The target is the Syntaxin 6/10/61 N-terminal domain-containing protein from Physcomitrium patens.

Target sequence: MSLSDPFYLVKLEIQDTVTKLQSTFARWEQLPFSSTERSVLSKELLSSCENIEWQVDELDKVTGVVENDPARFSVDAAEIERWRKWSS

Starting binder: MDDDDDDDRRRRARRRFRRAIRFLREAIRLLRYFLRVVREIRRNRDADPDAEAALFTYIMALADIIREILDF

In silico complex, binder last:
Amino acid sequence: MSLSDPFYLVKLEIQDTVTKLQSTFARWEQLPFSSTERSVLSKELLSSCENIEWQVDELDKVTGVVENDPARFSVDAAEIERWRKWSS
Amino acid sequence: MDDDDDDDRRRRARRRFRRAIRFLREAIRLLRYFLRVVREIRRNRDADPDAEAALFTYIMALADIIREILDF
Repeated sequence: MSLSDPFYLVKLEIQDTVTKLQSTFARWEQLPFSSTERSVLSKELLSSCENIEWQVDELDKVTGVVENDPARFSVDAAEIERWRKWSS
Repeated sequence: MDDDDDDDRRRRARRRFRRAIRFLREAIRLLRYFLRVVREIRRNRDADPDAEAALFTYIMALADIIREILDF
């Protein structure tokens, strides 16, 4: 069993956080503005976005590590090409 | 496969990958701005529910874009 790829782990963390964010927002929309639950969910939304900020910072660091040690990570051209297509 | 060709492909792939990460970072910066505005609205207790909902709608769109960039 190979060691976990840090890049892949951070991607999964971001995907999980976005899923949680979307679920929290869907519930938040259904609540009255003055609801205590809506206030709690607003704080959760903000916290999840702060997590995404940290996770993107980790992604940037991991891509620097992959650049210096590509044999250590299983990132292929097809996966990177999908990223390029999306970003352009 | 020749080492030079393989090295060139890896170099191009890394550059494209860093560009994608930069795009994600820019999207996150905009997301952070909208969240700061939401926090200010809530602090004032005179929050306009329509304005808050509109800001969160932009936030969800940005979050969805981030997920799409990462999806594979």

All structures and outcomes here are computed predictions, untested by experiment.

What happens when the starting binder takes Ala63→Ile and Arg67→Phe, both in its second helix?

Result: Predicted affinity increases, and this variant becomes the incumbent, the design on which further mutations are made. The starting binder cannot be placed reliably on the target, but now Ile63 rests against target Leu21 and Gln22, and Phe67 against target Val18 and Thr19. Two hydrophobic side chains one turn apart plausibly cover this partly nonpolar strip, though their contributions cannot be separated.

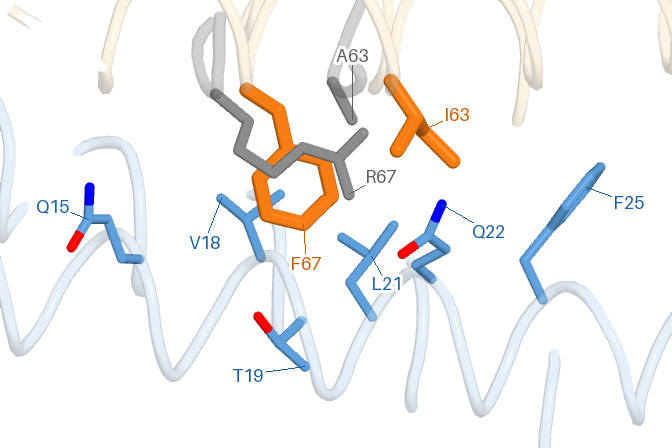
Ala63→Ile and Arg67→Phe near target Val18, Thr19, Leu21 and Gln22, with old side chains gray, new ones orange and target residues blue. Each close-up shows one of several predicted models, with close polar atoms joined by dashes; the text follows the consensus of the predictions, so the two can differ.

What does Asp6→Pro do near the start of the binder's first helix?

Result: The mutation is computed to be favorable and is kept. Neither residue has a consistent target contact at this stage, so contacts do not explain the gain. Proline may help define where the helix begins.

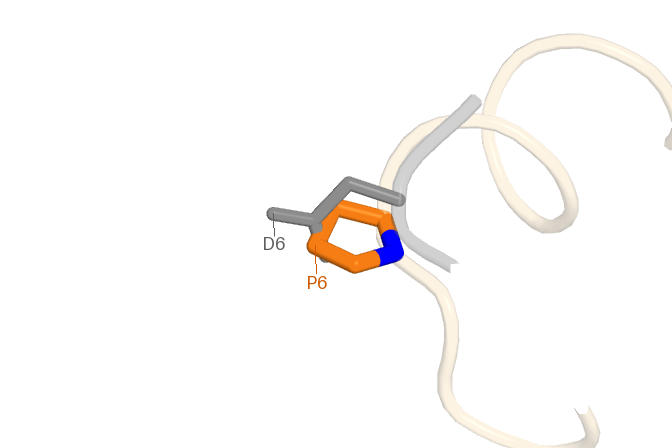
Asp6→Pro, with no target residue close enough to draw.

How does the binder fare with Arg19→Lys, Ile21→Val, Ile28→Leu and Ile63→Ala?

Result: It underperforms the incumbent in silico by a wide margin and has no dependable pose. In the incumbent, Ile21 meets target Leu59, Asp60 and Thr63, Ile28 meets target Ile52 and Glu53, and Arg19 has no regular partner. Shortening Ile21 and undoing Ile63 probably thins the packing on both helices, but no single mutation can be blamed.

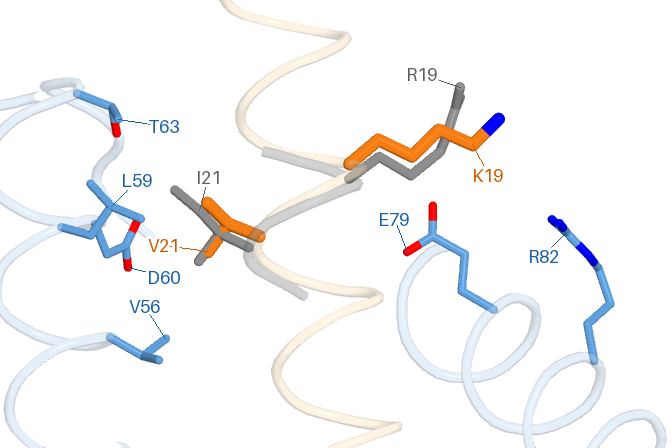
Ile21→Val and Arg19→Lys, shown with target Val56, Leu59, Asp60 and Thr63.

What follows from pairing Arg22→Ala with Met60→Phe?

Result: Predicted affinity decreases. Binder position 22 has no lasting contact either way. Met60 lies against target Phe25, while Phe60 also reaches target Leu21 and Gln22. The binder shifts, gaining contacts through Ile63 and Phe67 but losing others, including Leu31 with target Leu21 and Phe56 with target Trp28. The rigid ring may be too bulky for the earlier fit.

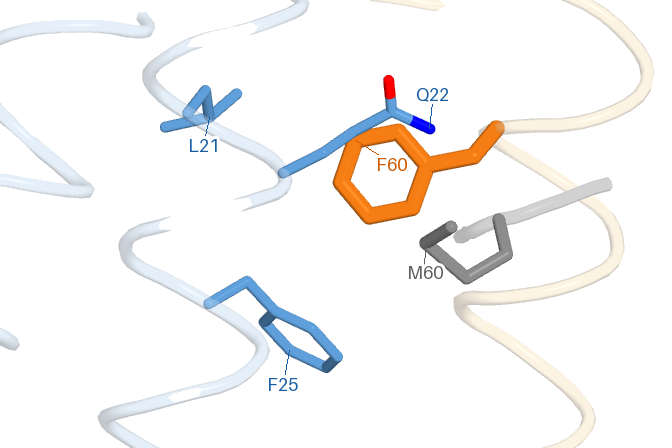
Met60→Phe beside target Leu21, Gln22 and Phe25.

What is the effect of Phe67→His alone?

Result: The exchange is computed to be unfavorable. Histidine still touches target Val18 and Thr19 and adds a hydrogen bond to target Gln22, but the pose moves and binder Glu52 loses its salt bridge to target Arg38. A nonpolar ring seems to suit this patch better than a polar one, even with the extra hydrogen bond.

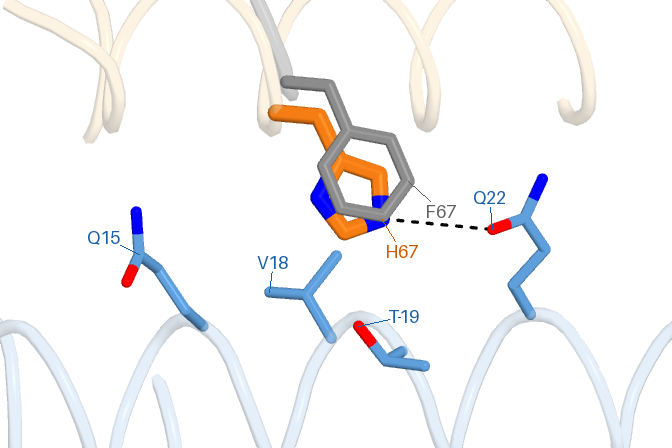
Phe67→His with target Gln15, Val18, Thr19 and Gln22.

How do Leu24→Met, Leu31→Trp, Leu35→Lys and Ile66→Met act together?

Result: Predicted affinity decreases sharply, and no reliable placement emerges. All four original residues meet hydrophobic partners: Leu24 has target Val56, Leu31 has target Leu21 and Cys49, Leu35 has target Phe25 and Leu45, and Ile66 has target Val18. A bulky tryptophan and a charged lysine in this nonpolar core are likely causes, although neither is tested alone.

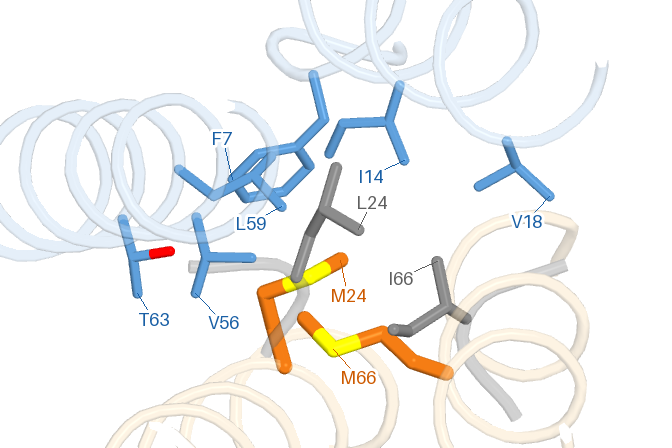
Leu24→Met and Ile66→Met among target Ile14, Val18, Val56 and Leu59.

What about Glu52→Met, Ile59→Gln, Met60→Leu and Asp71→Glu along the second helix?

Result: This set is computed to be strongly unfavorable, leaving the pose uncertain. In the incumbent, Glu52 touches target Phe33 and pairs with target Arg38, Ile59 and Met60 lie on target Phe25, and Asp71 grazes target Lys11. Removing the charge pair or putting a polar amide beside the aromatic ring could each contribute.

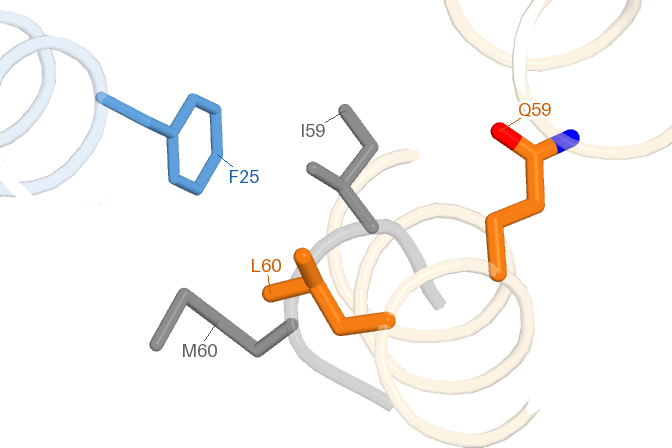
Ile59→Gln and Met60→Leu next to target Phe25.

Where do Phe23→His and Leu70→Glu lead?

Result: The variant greatly underperforms in silico and cannot be positioned with confidence. Phe23 has no persistent target contact, whereas Leu70 sits against target Ile14 and Gln15 and makes a backbone hydrogen bond to target Lys11. The likelier cause is therefore the charge at binder position 70, where leucine covers nonpolar surface.

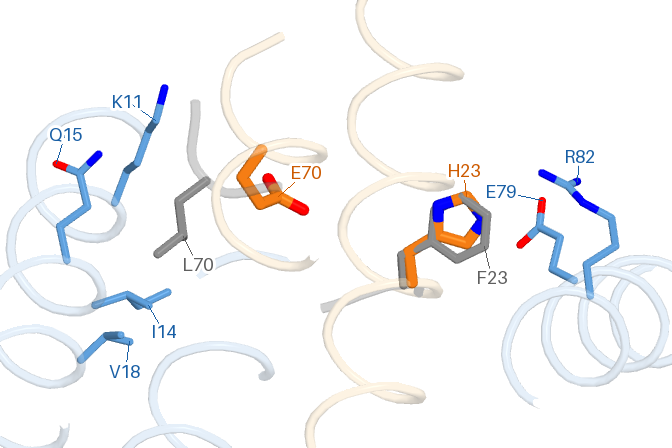
Leu70→Glu and Phe23→His, shown with target Lys11, Ile14, Gln15 and Val18.

What does Ala27→Val do in the first helix?

Result: Predicted affinity decreases. Neither side chain steadily touches the target, yet the binder moves. Its second helix gains contacts, while Ile21 leaves target Leu59 and Asp60 and Arg25 leaves target Val56. The larger, branched valine may act indirectly, by altering how the binder's helices fit together.

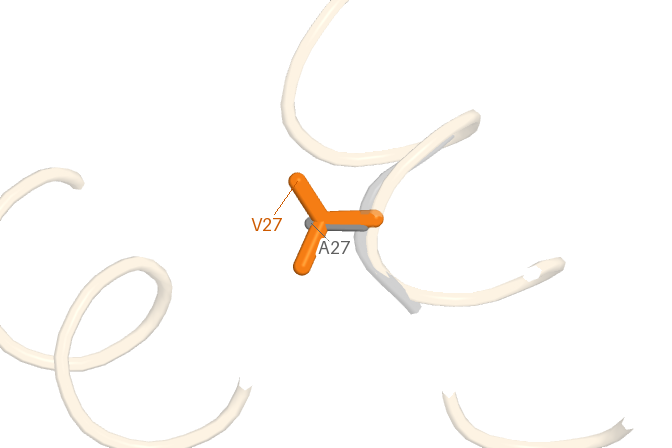
Ala27→Val, with no target residue within drawing distance.

How does the combination of Asp7→Glu, Ala13→Arg, Arg14→Leu and Met60→Ala compare?

Result: It outperforms the incumbent in silico by a large margin, and all four mutations carry forward. Binder positions 13 and 14 previously lacked stable contacts; now Leu14 leans on target Glu67 and Arg13 brushes target Ile80 and Trp83. Glu7 stays unengaged, and Ala60 only skims target Phe25.

Elsewhere, binder Arg39 reaches target Ser42, and Arg42 hydrogen-bonds to the backbone of target Trp28 while Arg45 takes over its contact with target Phe33. A longer contact surface and less bulk at position 60 may both help, but the credit belongs to the set.

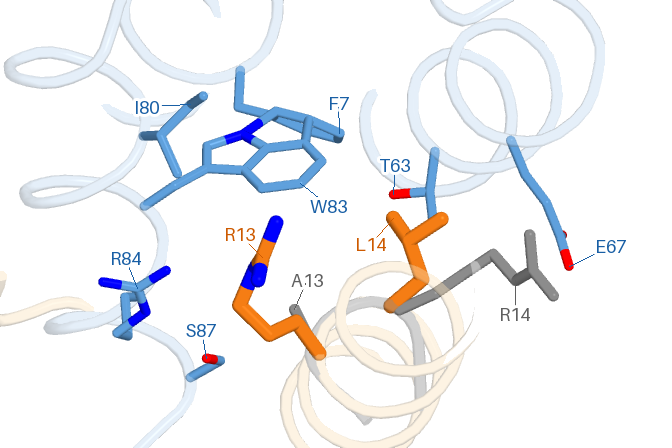
Ala13→Arg and Arg14→Leu with target Glu67, Ile80, Trp83 and Arg84.

What comes of Arg16→Glu together with Leu35→Tyr?

Result: The pair is computed to be highly unfavorable, with no trustworthy pose. Arg16 only grazes target Ser87, while Leu35 nestles against target Trp28 and Leu45. Tyrosine may be too large or polar for that space, although the charge reversal could also matter.

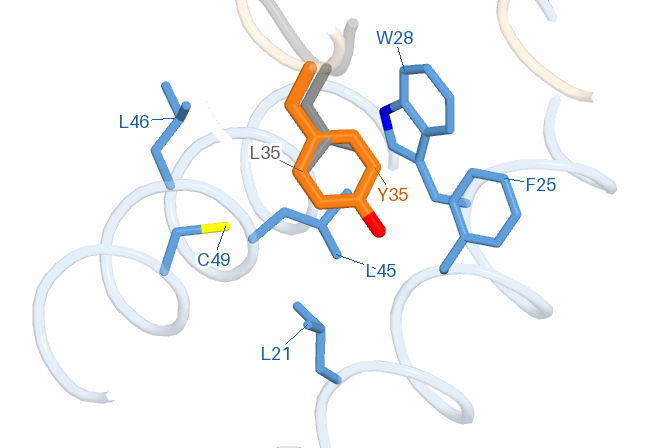
Leu35→Tyr among target Phe25, Trp28, Leu45 and Leu46.

How does the interface respond to Ile21→Trp and Leu31→Tyr?

Result: Predicted affinity decreases steeply, and the binder's placement becomes unclear. The incumbent's Ile21 contacts target Leu59 and Asp60, and its Leu31 contacts target Leu21 and Cys49. Large rings may hold the helices too far apart. The earlier variants containing Val21 or Trp31 also lost ground, which suggests a close size match, though each carried other mutations.

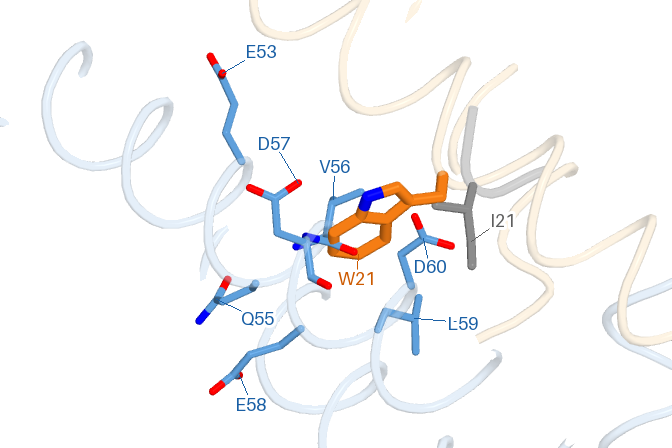
Ile21→Trp near target Val56, Asp57, Leu59 and Asp60.

What happens with Leu14→His and Phe17→Glu?

Result: The variant underperforms badly in silico. His14 loses leucine's contact with target Glu67. Phe17 spans target Phe7, Leu59 and Thr63, but Glu17 keeps only the first of these. The pose shifts, and although binder Leu70 gains backbone hydrogen bonds, Arg10, Arg18 and Arg42 lose contacts. This stretch of the first helix appears to need nonpolar side chains.

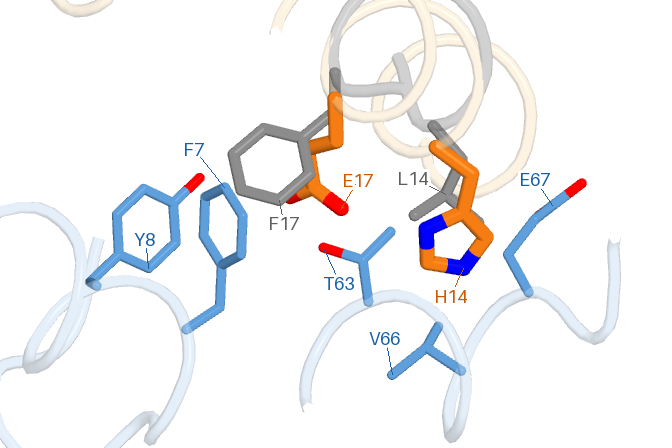
Leu14→His and Phe17→Glu with target Phe7, Thr63 and Glu67.

What is the outcome of Leu35→Ile plus Asp71→Lys?

Result: Predicted affinity increases, making this the new incumbent. Ile35 retains target Trp28 and Leu45 and adds target Leu46, while neither residue at binder position 71 holds a steady contact. Unlike lysine or tyrosine, isoleucine keeps leucine's size and nonpolar character, and its branching may fit better. An effect of the charge change at 71 cannot be excluded.

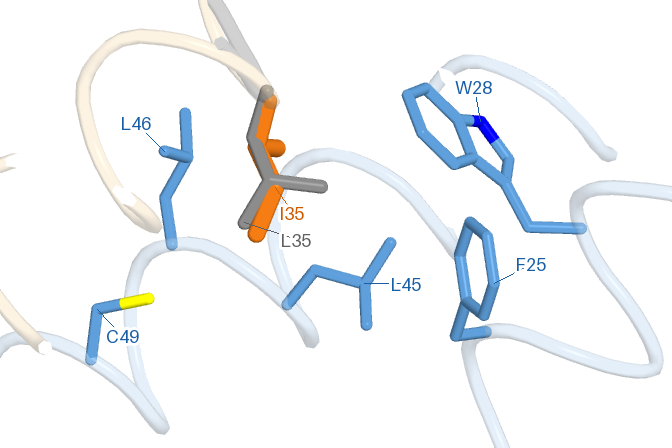
Leu35→Ile beside target Trp28, Leu45 and Leu46.

How do Arg9→Lys, Arg10→Met, Phe56→Leu and Phe72→Val perform as a group?

Result: They are computed to be very unfavorable. Lys9 loses arginine's contact with target Arg84, while Met10 still meets target Pro70. Phe56 covers target Phe25, Trp28 and Glu29, of which Leu56 keeps only Phe25. The terminal Phe72 lies against target Lys11 and Leu59, with a backbone hydrogen bond to that lysine, whereas Val72 hardly reaches Lys11. Lost aromatic packing is a plausible explanation.

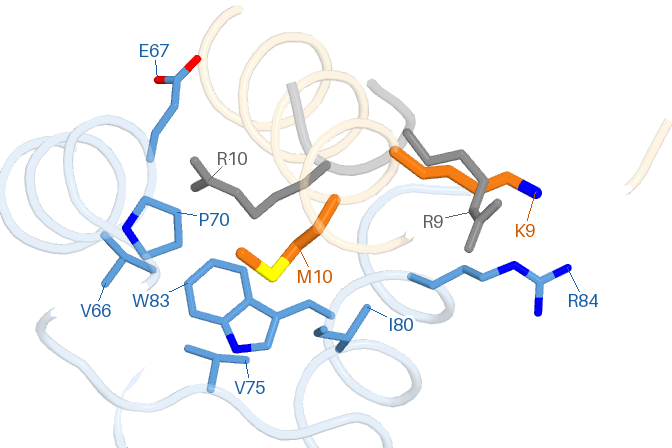
Arg9→Lys and Arg10→Met near target Pro70, Ile80 and Arg84.

What does Phe56→Ala do by itself?

Result: Predicted affinity is essentially unchanged, and the incumbent keeps Phe56. Alanine retains target Trp28 but gives up target Phe25 and Glu29. The binder shifts: Phe72 leaves target Leu59, while Arg32, Arg39 and Arg42 find new contacts that may compensate. The ring thus looks dispensable, hinting that the previous loss owes more to other mutations, perhaps Phe72→Val.

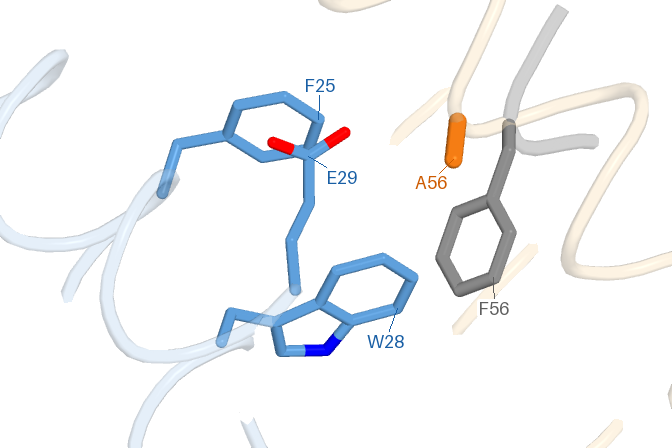
Phe56→Ala with target Phe25, Trp28 and Glu29.

What is the effect of Asp48→Thr in the loop between the binder's helices?

Result: The variant performs about the same in silico and is not adopted. Neither residue engages the target consistently, which fits a neutral outcome.

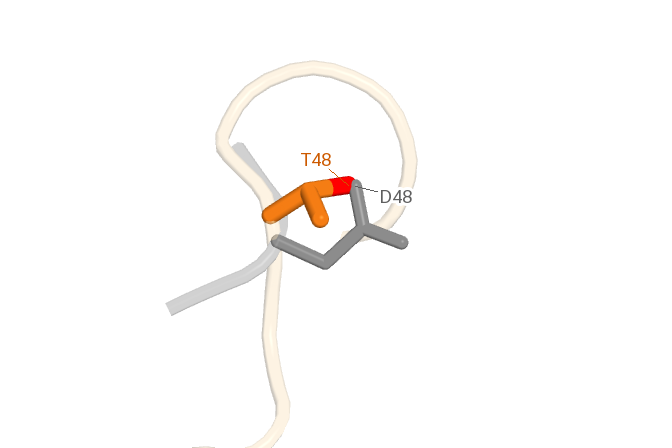
Asp48→Thr, with no target residue near enough to show.

The best design overall far outperforms the start in silico and has a confidently predicted interface. It carries Asp6→Pro, Asp7→Glu, Ala13→Arg, Arg14→Leu, Leu35→Ile, Met60→Ala, Ala63→Ile, Arg67→Phe and Asp71→Lys.

Final binder: MDDDDPEDRRRRRLRRFRRAIRFLREAIRLLRYFIRVVREIRRNRDADPDAEAALFTYIAALIDIIFEILKF

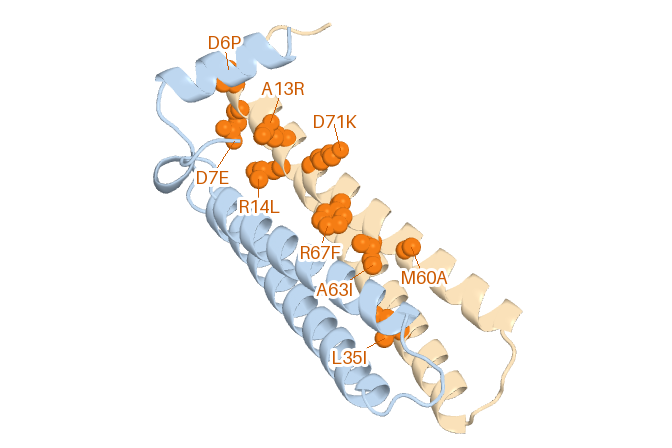
The final complex, with the target pale blue, the binder pale orange and side chains that differ from the start as orange spheres.

What does this target want from a binder?

The predictions favor two helices with long, closely fitted hydrophobic faces. On the first, Leu14 and Phe17 meet target Glu67 and Phe7, and medium-sized aliphatic residues at 21, 24, 28, 31 and 35 follow the target from Leu59 to Leu45. Flanking arginines add salt bridges: Arg18 to target Glu67, Arg25 to target Asp57 and Asp60, and Arg32 to target Glu53, though none is tested by mutation. On the second helix, Ile59, Ile63, Ile66, Phe67 and Leu70 cover the target from Phe25 to Ile14, and Phe72 just beyond reaches target Lys11 and Leu59.

The predictions also favor alanine at binder position 27 and, as part of a set, at 60, while tolerating Thr48 or Ala56. They disfavor histidine at 67, large rings at 21, 31 and 35, and polar or charged replacements at 14, 17, 35, 59 and 70. Most of these warnings come from combined mutations, so the pattern is firmer than any single assignment: keep the contact faces nonpolar and their side chains matched to the available space.